The target is a protein annotated as VacJ, from Marinilabiliales, and its sequence may represent a single domain: MLNTINRDALIIIPKQPLLDWVNYIYPEAPVTMESLGKHDHGNVYLIPETDHPDDALNYLRKNMELYFETELFDWCTDDKLWPKPLTWELFERWFDYSIQSVVVDMAKGPIMKDEY

The starting binder is a nanobody of 126 residues: QVQLQESGGGLVQAGGSLRLSCAASGSTSSIKITGWYRQAPGKEREFVAGIDFSGRIKYADSVKGRFTISRDNAKNTVYLQMNSLKPEDTAVYYCAVTLGSRLLELPGSPKVMDYWGQGTQVTVSS

Folding the sequences together gives this model.
């Protein structure tokens, strides 16, 4: 019996424009889409489940700045270097994303969250 | 606020071994990547090894096979085991951390690091 959870999975993957920005800031150690490409190249966010795919997209659009900032922080912790303003148009140029409504927890035991 | 304290440096003959430690205190749960850097006199600080929160590891080519980075989460300490030491390994070794989770993709740039230790001298005599 599969154990689904009451979350959708939002997957965010960098596109070339994000890497161009990173390489501009840190030119001595360039990254490429190929260097990201094998495994573990995107973040997965568990977000509240929704009844309809349009609701999931609306959730992302409404909360886009949070996810954009989280992604930027992963690459550059100095927010003075971040692009401004953070808009939906810019988000879509810098990232691919996917929202999956069926998320199955195949592990035994509860999900644990680290809080620091 | 993260504070870092290196230890374990010293004088060793070529071919010998040393183990460096980097003990972290403060907001240590925020640390995503710990790295070791080194700086020889008259040279720029260079990347040696790094380990991220998920256990991925990278080494500079010059130390692969000789140095091993490891982590003890219970002690908030990252280690650098240095074997088969050569005179060119002589440098001040620095521990550094960043809160950015993707920055192991950028080994070699000290600009990515948020907090630095004071450094520990390693001298390898011939």
């Amino acid at each position: 019996m599969l154990n689904t959870i009451n979350r959708d999975a939002l997957i965010i993957i960098p596109k070339q424009p994000l890497l161009d920005w990173v390489n501009y800031i840190y030119p001595e150690a360039p990254v490429t889409m190929e260097s990201l490409g094998k495994h573990d190249h995107g973040n997965v966010y568990l977000i509240p489940e929704t009844d309809h795919p349009d609701d999931a997209l609306n959730y992302l659009r409404k909360n886009m700045e949070l996810y954009f900032e989280t992604e930027l922080f992963d690459w550059c912790t100095d927010d003075k270097l971040w692009p401004k303003p953070l808009t939906w148009e810019l988000f879509e140029r810098w990232f691919d994303y996917s929202i999956q409504s069926v998320v199955v927890d195949m592990a035994k035991g509860p999900i644990m969250k680290d809080e620091y | 606020q993260v504070q870092l304290q290196e230890s374990g440096g010293g004088l060793v003959q070529a071919g010998g071994s040393l183990r460096l430690s980097c003990a972290a205190s403060g907001s240590t749960s925020s640390i995503k990547i710990t790295g070791w850097y080194r700086q020889a006199p008259g040279k720029e600080r260079e990347f040696v090894a790094g380990i991220d929160f998920s256990g991925r590891i990278k080494y500079a080519d010059s130390v692969k096979g000789r140095f091993t980075i490891s982590r003890d989460n219970a002690k908030n300490t990252v280690y650098l085991q240095m074997n088969s030491l050569k005179p060119e390994d002589t440098a001040v070794y620095y521990c550094a951390v960043t809160l950015g989770s993707r920055l192991l993709e950028l080994p070699g740039s000290p600009k990515v690091m948020d907090y630095w230790g004071q450094g520990t001298q390693v001298t390898v005599s011939s």

The site includes target residues in helices (Val22, Leu36, Phe73, Asp74, Trp75), a strand (Asn43) and loops (Tyr26 to Ala29, Val31, Asp40 to Gly42, Thr77, Tyr116). The nanobody initially meets it mainly through CDR3, its third binding loop. Binder Leu99 rests on target Phe73, residues 101 and 102 hydrogen-bond to Asp74, and residues 102, 103 and 105 gather around Trp75. Further along the loop, Leu106, Lys111 and Val112 lie against target Tyr26, and Asp114 bonds to Thr77. Numbering is sequential along each chain and follows no antibody scheme.

All structures and binding effects described here are computed, and none has been measured. Each design is made from, and compared with, the best sequence so far, called the parent sequence.

With Arg102Ile in CDR3, predicted binding is greatly reduced. The arginine forms a backbone-to-backbone hydrogen bond with target Asp74 and lies against Asp74 and Trp75, whereas the mutant cannot be placed reliably on the target. A short, branched, uncharged side chain is probably a poor substitute for a long cation beside an aspartate and an aromatic ring.

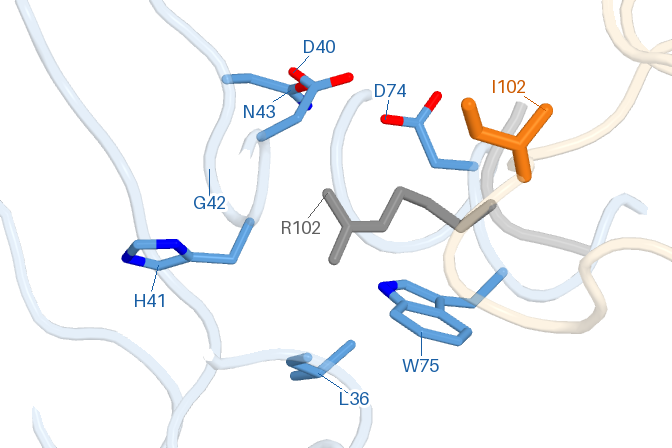
Arg102Ile laid onto the parent's pose near target Asp74 and Trp75, with the old side chain gray, the new one orange and target residues blue. Here and below, any dashes link polar atoms that lie close in one sampled model; only those that persist from model to model count as bonds in the text.

Arg102Lys leaves predicted binding essentially unchanged. Lysine keeps the backbone bond and the packing against target Asp74 and Trp75, although binder Glu105 slips off Trp75. Read alongside isoleucine, this suggests that position 102 needs length, positive charge or both. Arginine stays, since lysine offers no gain.

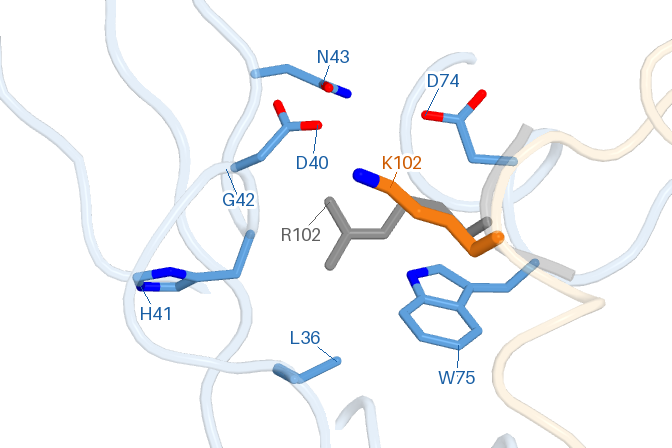
Arg102Lys with target Asp74, Trp75 and Asp40 to Asn43.

The neighboring mutation Ser101Ala is superior by the score. Serine bonds to target Asp74 through both its backbone and its side chain; alanine keeps the backbone bond and rests its methyl group against the aspartate. A hydroxyl must give up water to make a hydrogen bond, so the lost bond may have been worth little. This design becomes the parent sequence.

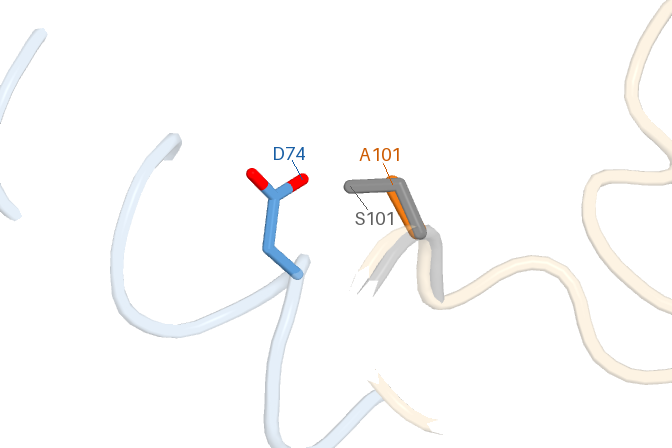
Ser101Ala beside target Asp74.

In CDR1, Lys32Met gives a much lower predicted affinity. The lysine only grazes target Tyr116, yet the mutant yields no dependable model of the complex. So faint a contact does not explain the loss. Methionine is similar in length but neutral, which hints that the charged amino group matters against this acidic target.

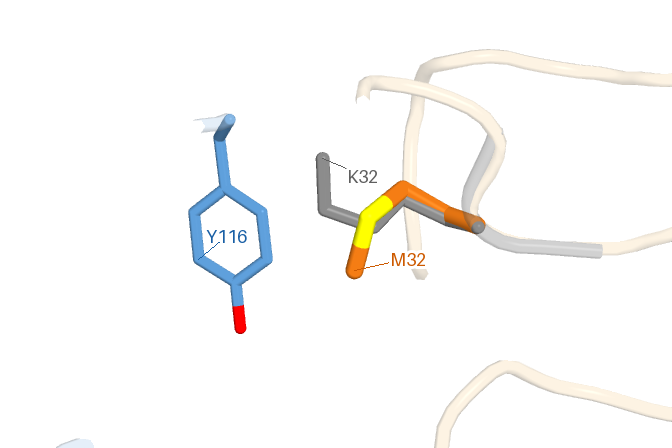
Lys32Met superimposed on the parent's pose, next to target Tyr116.

Ser30Thr/Leu106His scores about level with the parent sequence. Neither residue at CDR1 position 30 holds a lasting contact. In CDR3, Leu106 now lies against target Val22, Tyr26 and Ala29, and histidine extends this to Val31 and Trp75. Binder Arg102 also reaches target His41, and Glu105 reaches Leu36. The broader contact brings no net benefit, perhaps because a polar ring is costly to bury among nonpolar groups, and the pair is not retained.

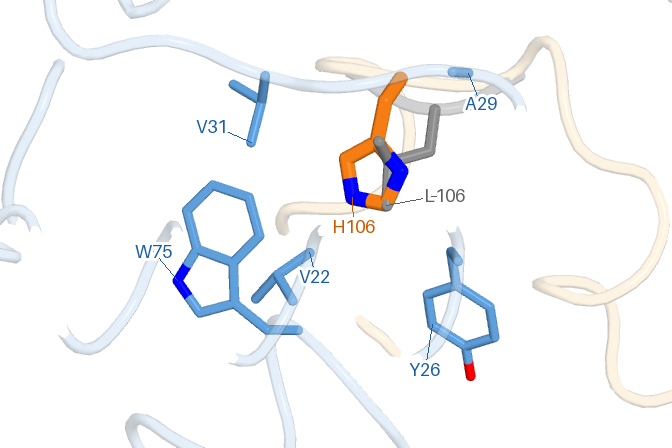
Leu106His among target Val22, Tyr26, Ala29, Val31 and Trp75.

Predicted binding is improved by Ser54Lys/Leu106Ile. Position 54, in CDR2, has no persistent contact before or after. Ile106 stays on target Tyr26 and Ala29 but leaves Val22, while binder Arg102 gains hydrogen bonds to the backbone of target Asp40 and Gly42. The branched isoleucine may reseat the loop, or the lysine may add long-range attraction to the acidic target. Their effects cannot be separated, and both pass into the parent sequence.

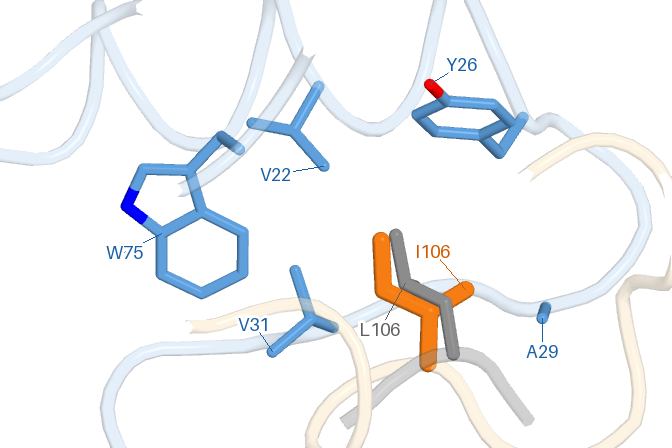
Leu106Ile with target Val22, Tyr26 and Ala29.

For Leu99Met/Ala101Ser, both in CDR3, predicted affinity is about the same. Methionine covers target Phe73 as leucine does, and serine restores the side-chain bond to Asp74. Binder Arg102, meanwhile, loses hydrogen bonds to target Gly42 and Asn43. Serine was the less favorable residue earlier, so methionine or the changed background might offset it here. The parent sequence keeps Leu99 and Ala101.

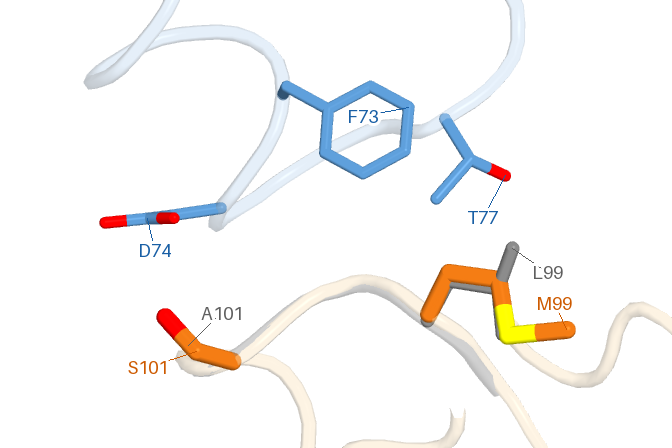
Leu99Met/Ala101Ser near target Phe73, Asp74 and Thr77.

Ala101Gly is far inferior by the score. The backbone bond to target Asp74 survives, but the packing against that residue disappears with the methyl group. Glycine also allows many more backbone conformations. Since both alanine and serine are workable, a small side chain probably serves to fill this space and steady the loop.

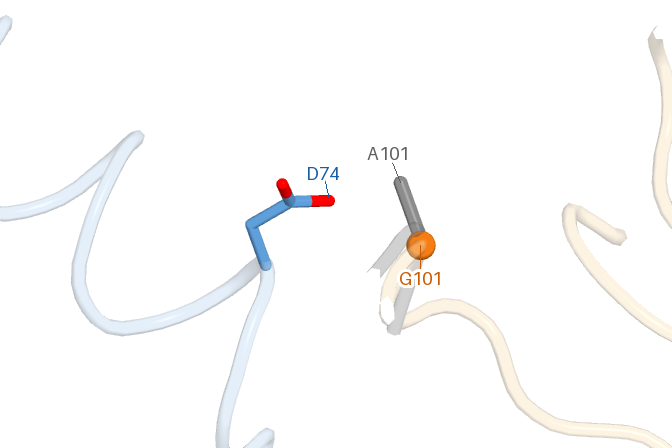
Ala101Gly beside target Asp74.

Arg56Ser/Ala101His sharply reduces predicted binding. In the parent sequence, Arg56 of CDR2 forms a salt bridge with target Asp40, and Ala101 sits against Asp74; the double mutant has no well-defined binding position. Serine cannot make the salt bridge, and histidine may be too bulky for the alanine's place. Either could account for the result.

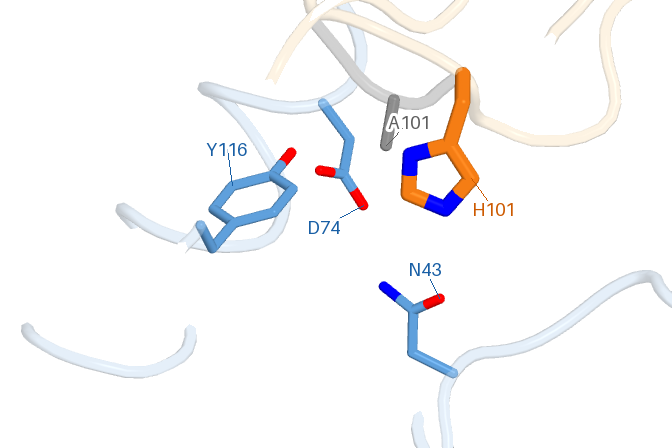
Ala101His with target Asn43, Asp74 and Tyr116.

Lys32Glu lowers predicted affinity by a wide margin. By this stage the CDR1 lysine both packs against target Tyr116 and hydrogen-bonds to it, while the glutamate variant leaves the complex uncertain. A negative charge may be repelled by the target's acidic end, which includes Glu115. Neutral methionine also fared badly, however, so loss of the lysine's amino group is the simpler shared explanation.

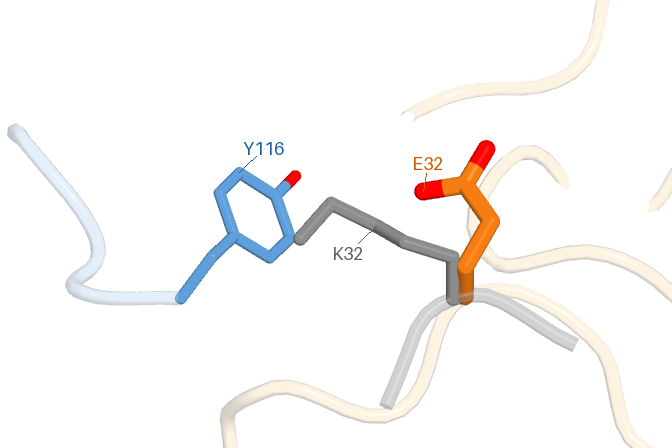
Lys32Glu next to target Tyr116.

With Leu103Gly in CDR3, predicted affinity is higher. Leucine lies on target Trp75, whereas glycine merely brushes Asp74, and binder Arg102 loses its hydrogen bonds to target Asp40, Gly42 and Asn43. The contacts therefore do not account for the gain. Glycine may relieve crowding or permit a more comfortable turn, and it is carried forward.

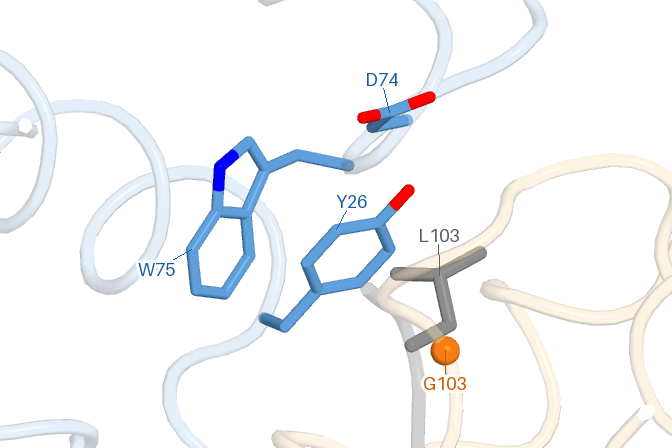
Leu103Gly near target Tyr26, Asp74 and Trp75.

Ser30Val/Glu105Ser proves much inferior by the score. Valine turns a glancing contact with target Tyr116 into packing, but Ser105 gives up the glutamate's place on Trp75 and only skims Val31. The nanobody shifts: its Ala101 and Arg102 no longer pack against target Asp74, and Ile106 loses a contact it had with Val22, although Arg102 gains a bond to the Trp75 backbone. A shortened side chain at 105 may leave the loop unsupported, or the valine may push it out of position.

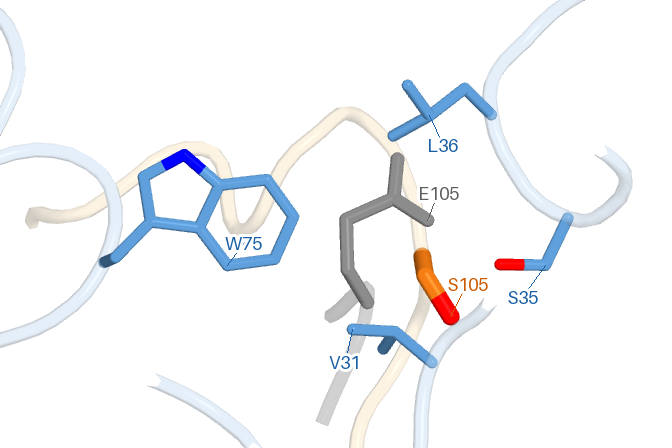
Glu105Ser with target Val31, Ser35, Leu36 and Trp75.

Predicted binding is strongly reduced for Ser30Leu/Phe53Trp. Ser30 makes only light contact with target Tyr116, and Phe53 in CDR2 has no consistent partner, yet no reliable complex emerges for the mutant. The original contacts say little about why. Both mutations add bulk and could crowd the binder's loops or the target's edge, but neither is tested alone.

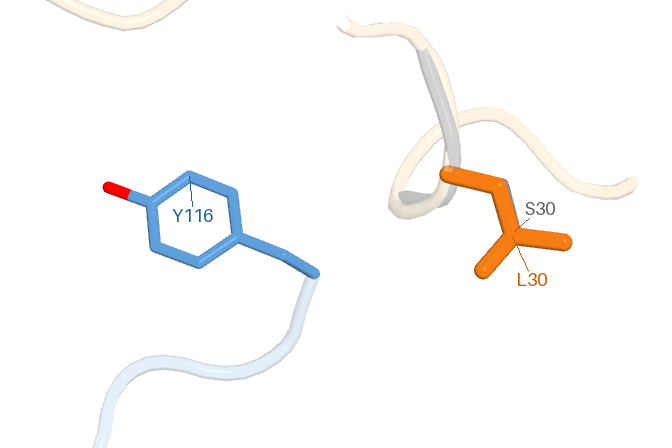
Ser30Leu placed on the parent's pose, beside target Tyr116.

Glu105Tyr/Pro107Ile, within CDR3, raises predicted affinity. Tyrosine keeps the contact with target Trp75, adds packing against Leu36 and hydrogen-bonds to the Leu36 backbone. Binder Arg102 recovers its bonds to target Asp40, Gly42 and Asn43, while Ile106 moves off Val22. An aromatic ring with a polar tip plausibly suits this patch better than a carboxylate. Position 107 stays clear of the target, but removing proline may change the loop's shape, so the credit belongs to the pair. Both enter the parent sequence.

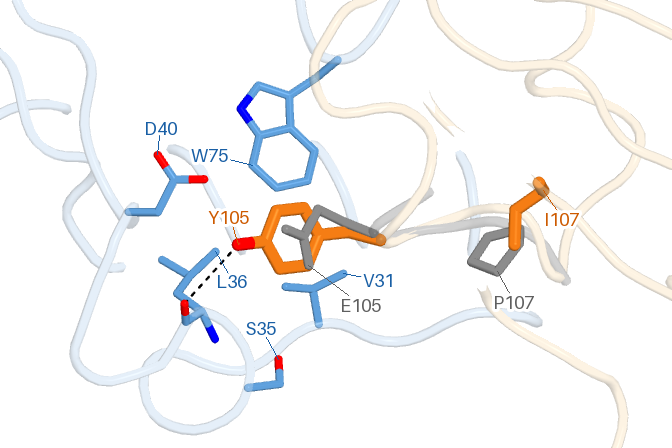
Glu105Tyr/Pro107Ile with target Leu36, Asp40 and Trp75.

Leu99Val is inferior by the score. Valine still touches target Phe73, so the partner is the same. Leucine and the previously tolerated methionine both reach further, which suggests that the shorter side chain covers the ring less well. Leu99 remains.

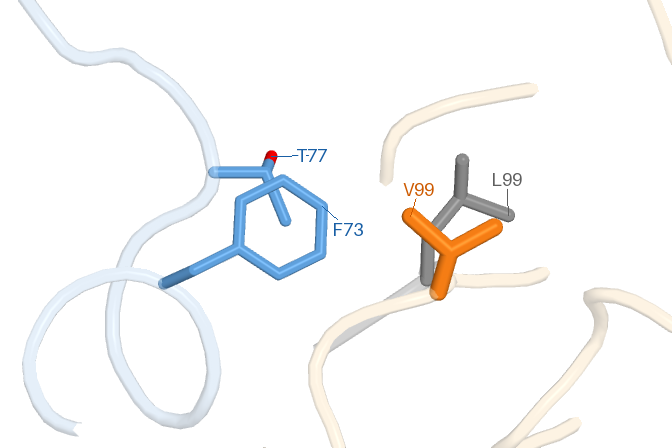
Leu99Val near target Phe73 and Thr77.

After Gly108Asp, predicted binding is effectively unchanged. Both residues at this CDR3 position lie at the fringe of target Glu28 and Ala29. The new carboxylate probably stays in solvent, where it would cost little despite the nearby glutamate. The mutation is not adopted.

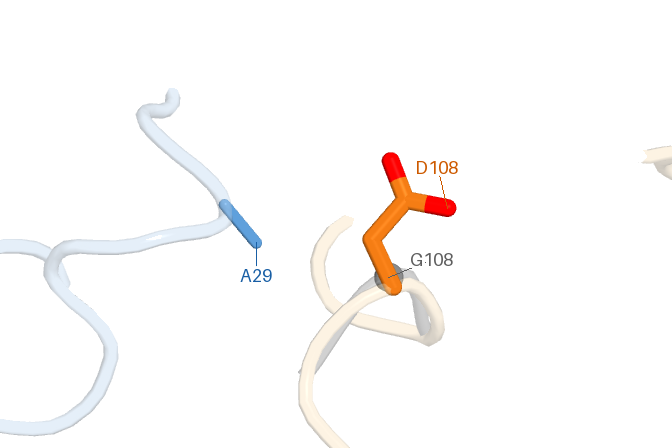
Gly108Asp beside target Ala29.

The best design overall carries Ser54Lys/Ser101Ala/Leu103Gly/Glu105Tyr/Leu106Ile/Pro107Ile. It is far superior to the starting nanobody by the score, and its interface is modelled with confidence. Its sequence is: QVQLQESGGGLVQAGGSLRLSCAASGSTSSIKITGWYRQAPGKEREFVAGIDFKGRIKYADSVKGRFTISRDNAKNTVYLQMNSLKPEDTAVYYCAVTLGARGLYIIGSPKVMDYWGQGTQVTVSS

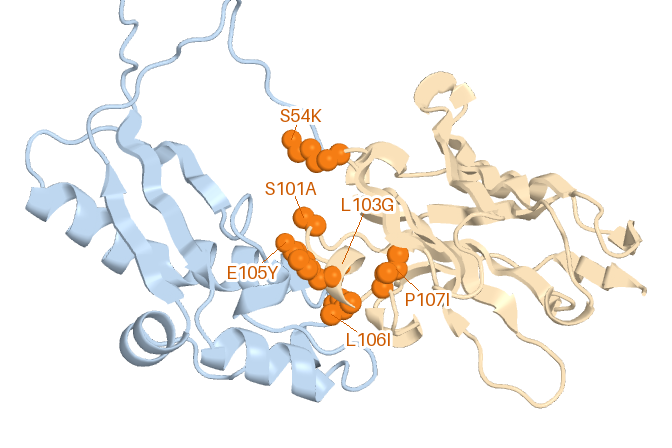
The whole final complex, with the target pale blue, the binder pale orange and the side chains that differ from the start as orange spheres.

The predictions favor a binder whose CDR3 is anchored on target Asp74 and Trp75. Binder position 101 suits a small side chain, preferably alanine, and position 102 a long cation, with arginine able to bond to target Asp40, Gly42 and Asn43. Position 99 needs a nonpolar side chain of about leucine's reach for target Phe73. Tyr105, introduced with Ile107, spans target Leu36 and Trp75, while Ile106, introduced with Lys54, fits against Tyr26, Ala29 and Trp75. Glycine is preferred to leucine at 103, and position 108 tolerates aspartate.

Around this core, the modelled interface uses binder Arg56 for a salt bridge with target Asp40, Ser109 and Lys111 for polar bonds to Glu28 and packing on Tyr26, Val112 for further packing on Tyr26, and Asp114 for a bond to Thr77. None of these is tested on its own. The predictions also favor keeping Lys32, modest as its contacts are. They argue against methionine or glutamate at 32, valine at 99, glycine at 101 and isoleucine at 102. Larger nonpolar residues at 30, tryptophan at 53, serine at 56 or 105 and histidine at 101 also call for caution, although each is seen only as part of an unfavorable pair.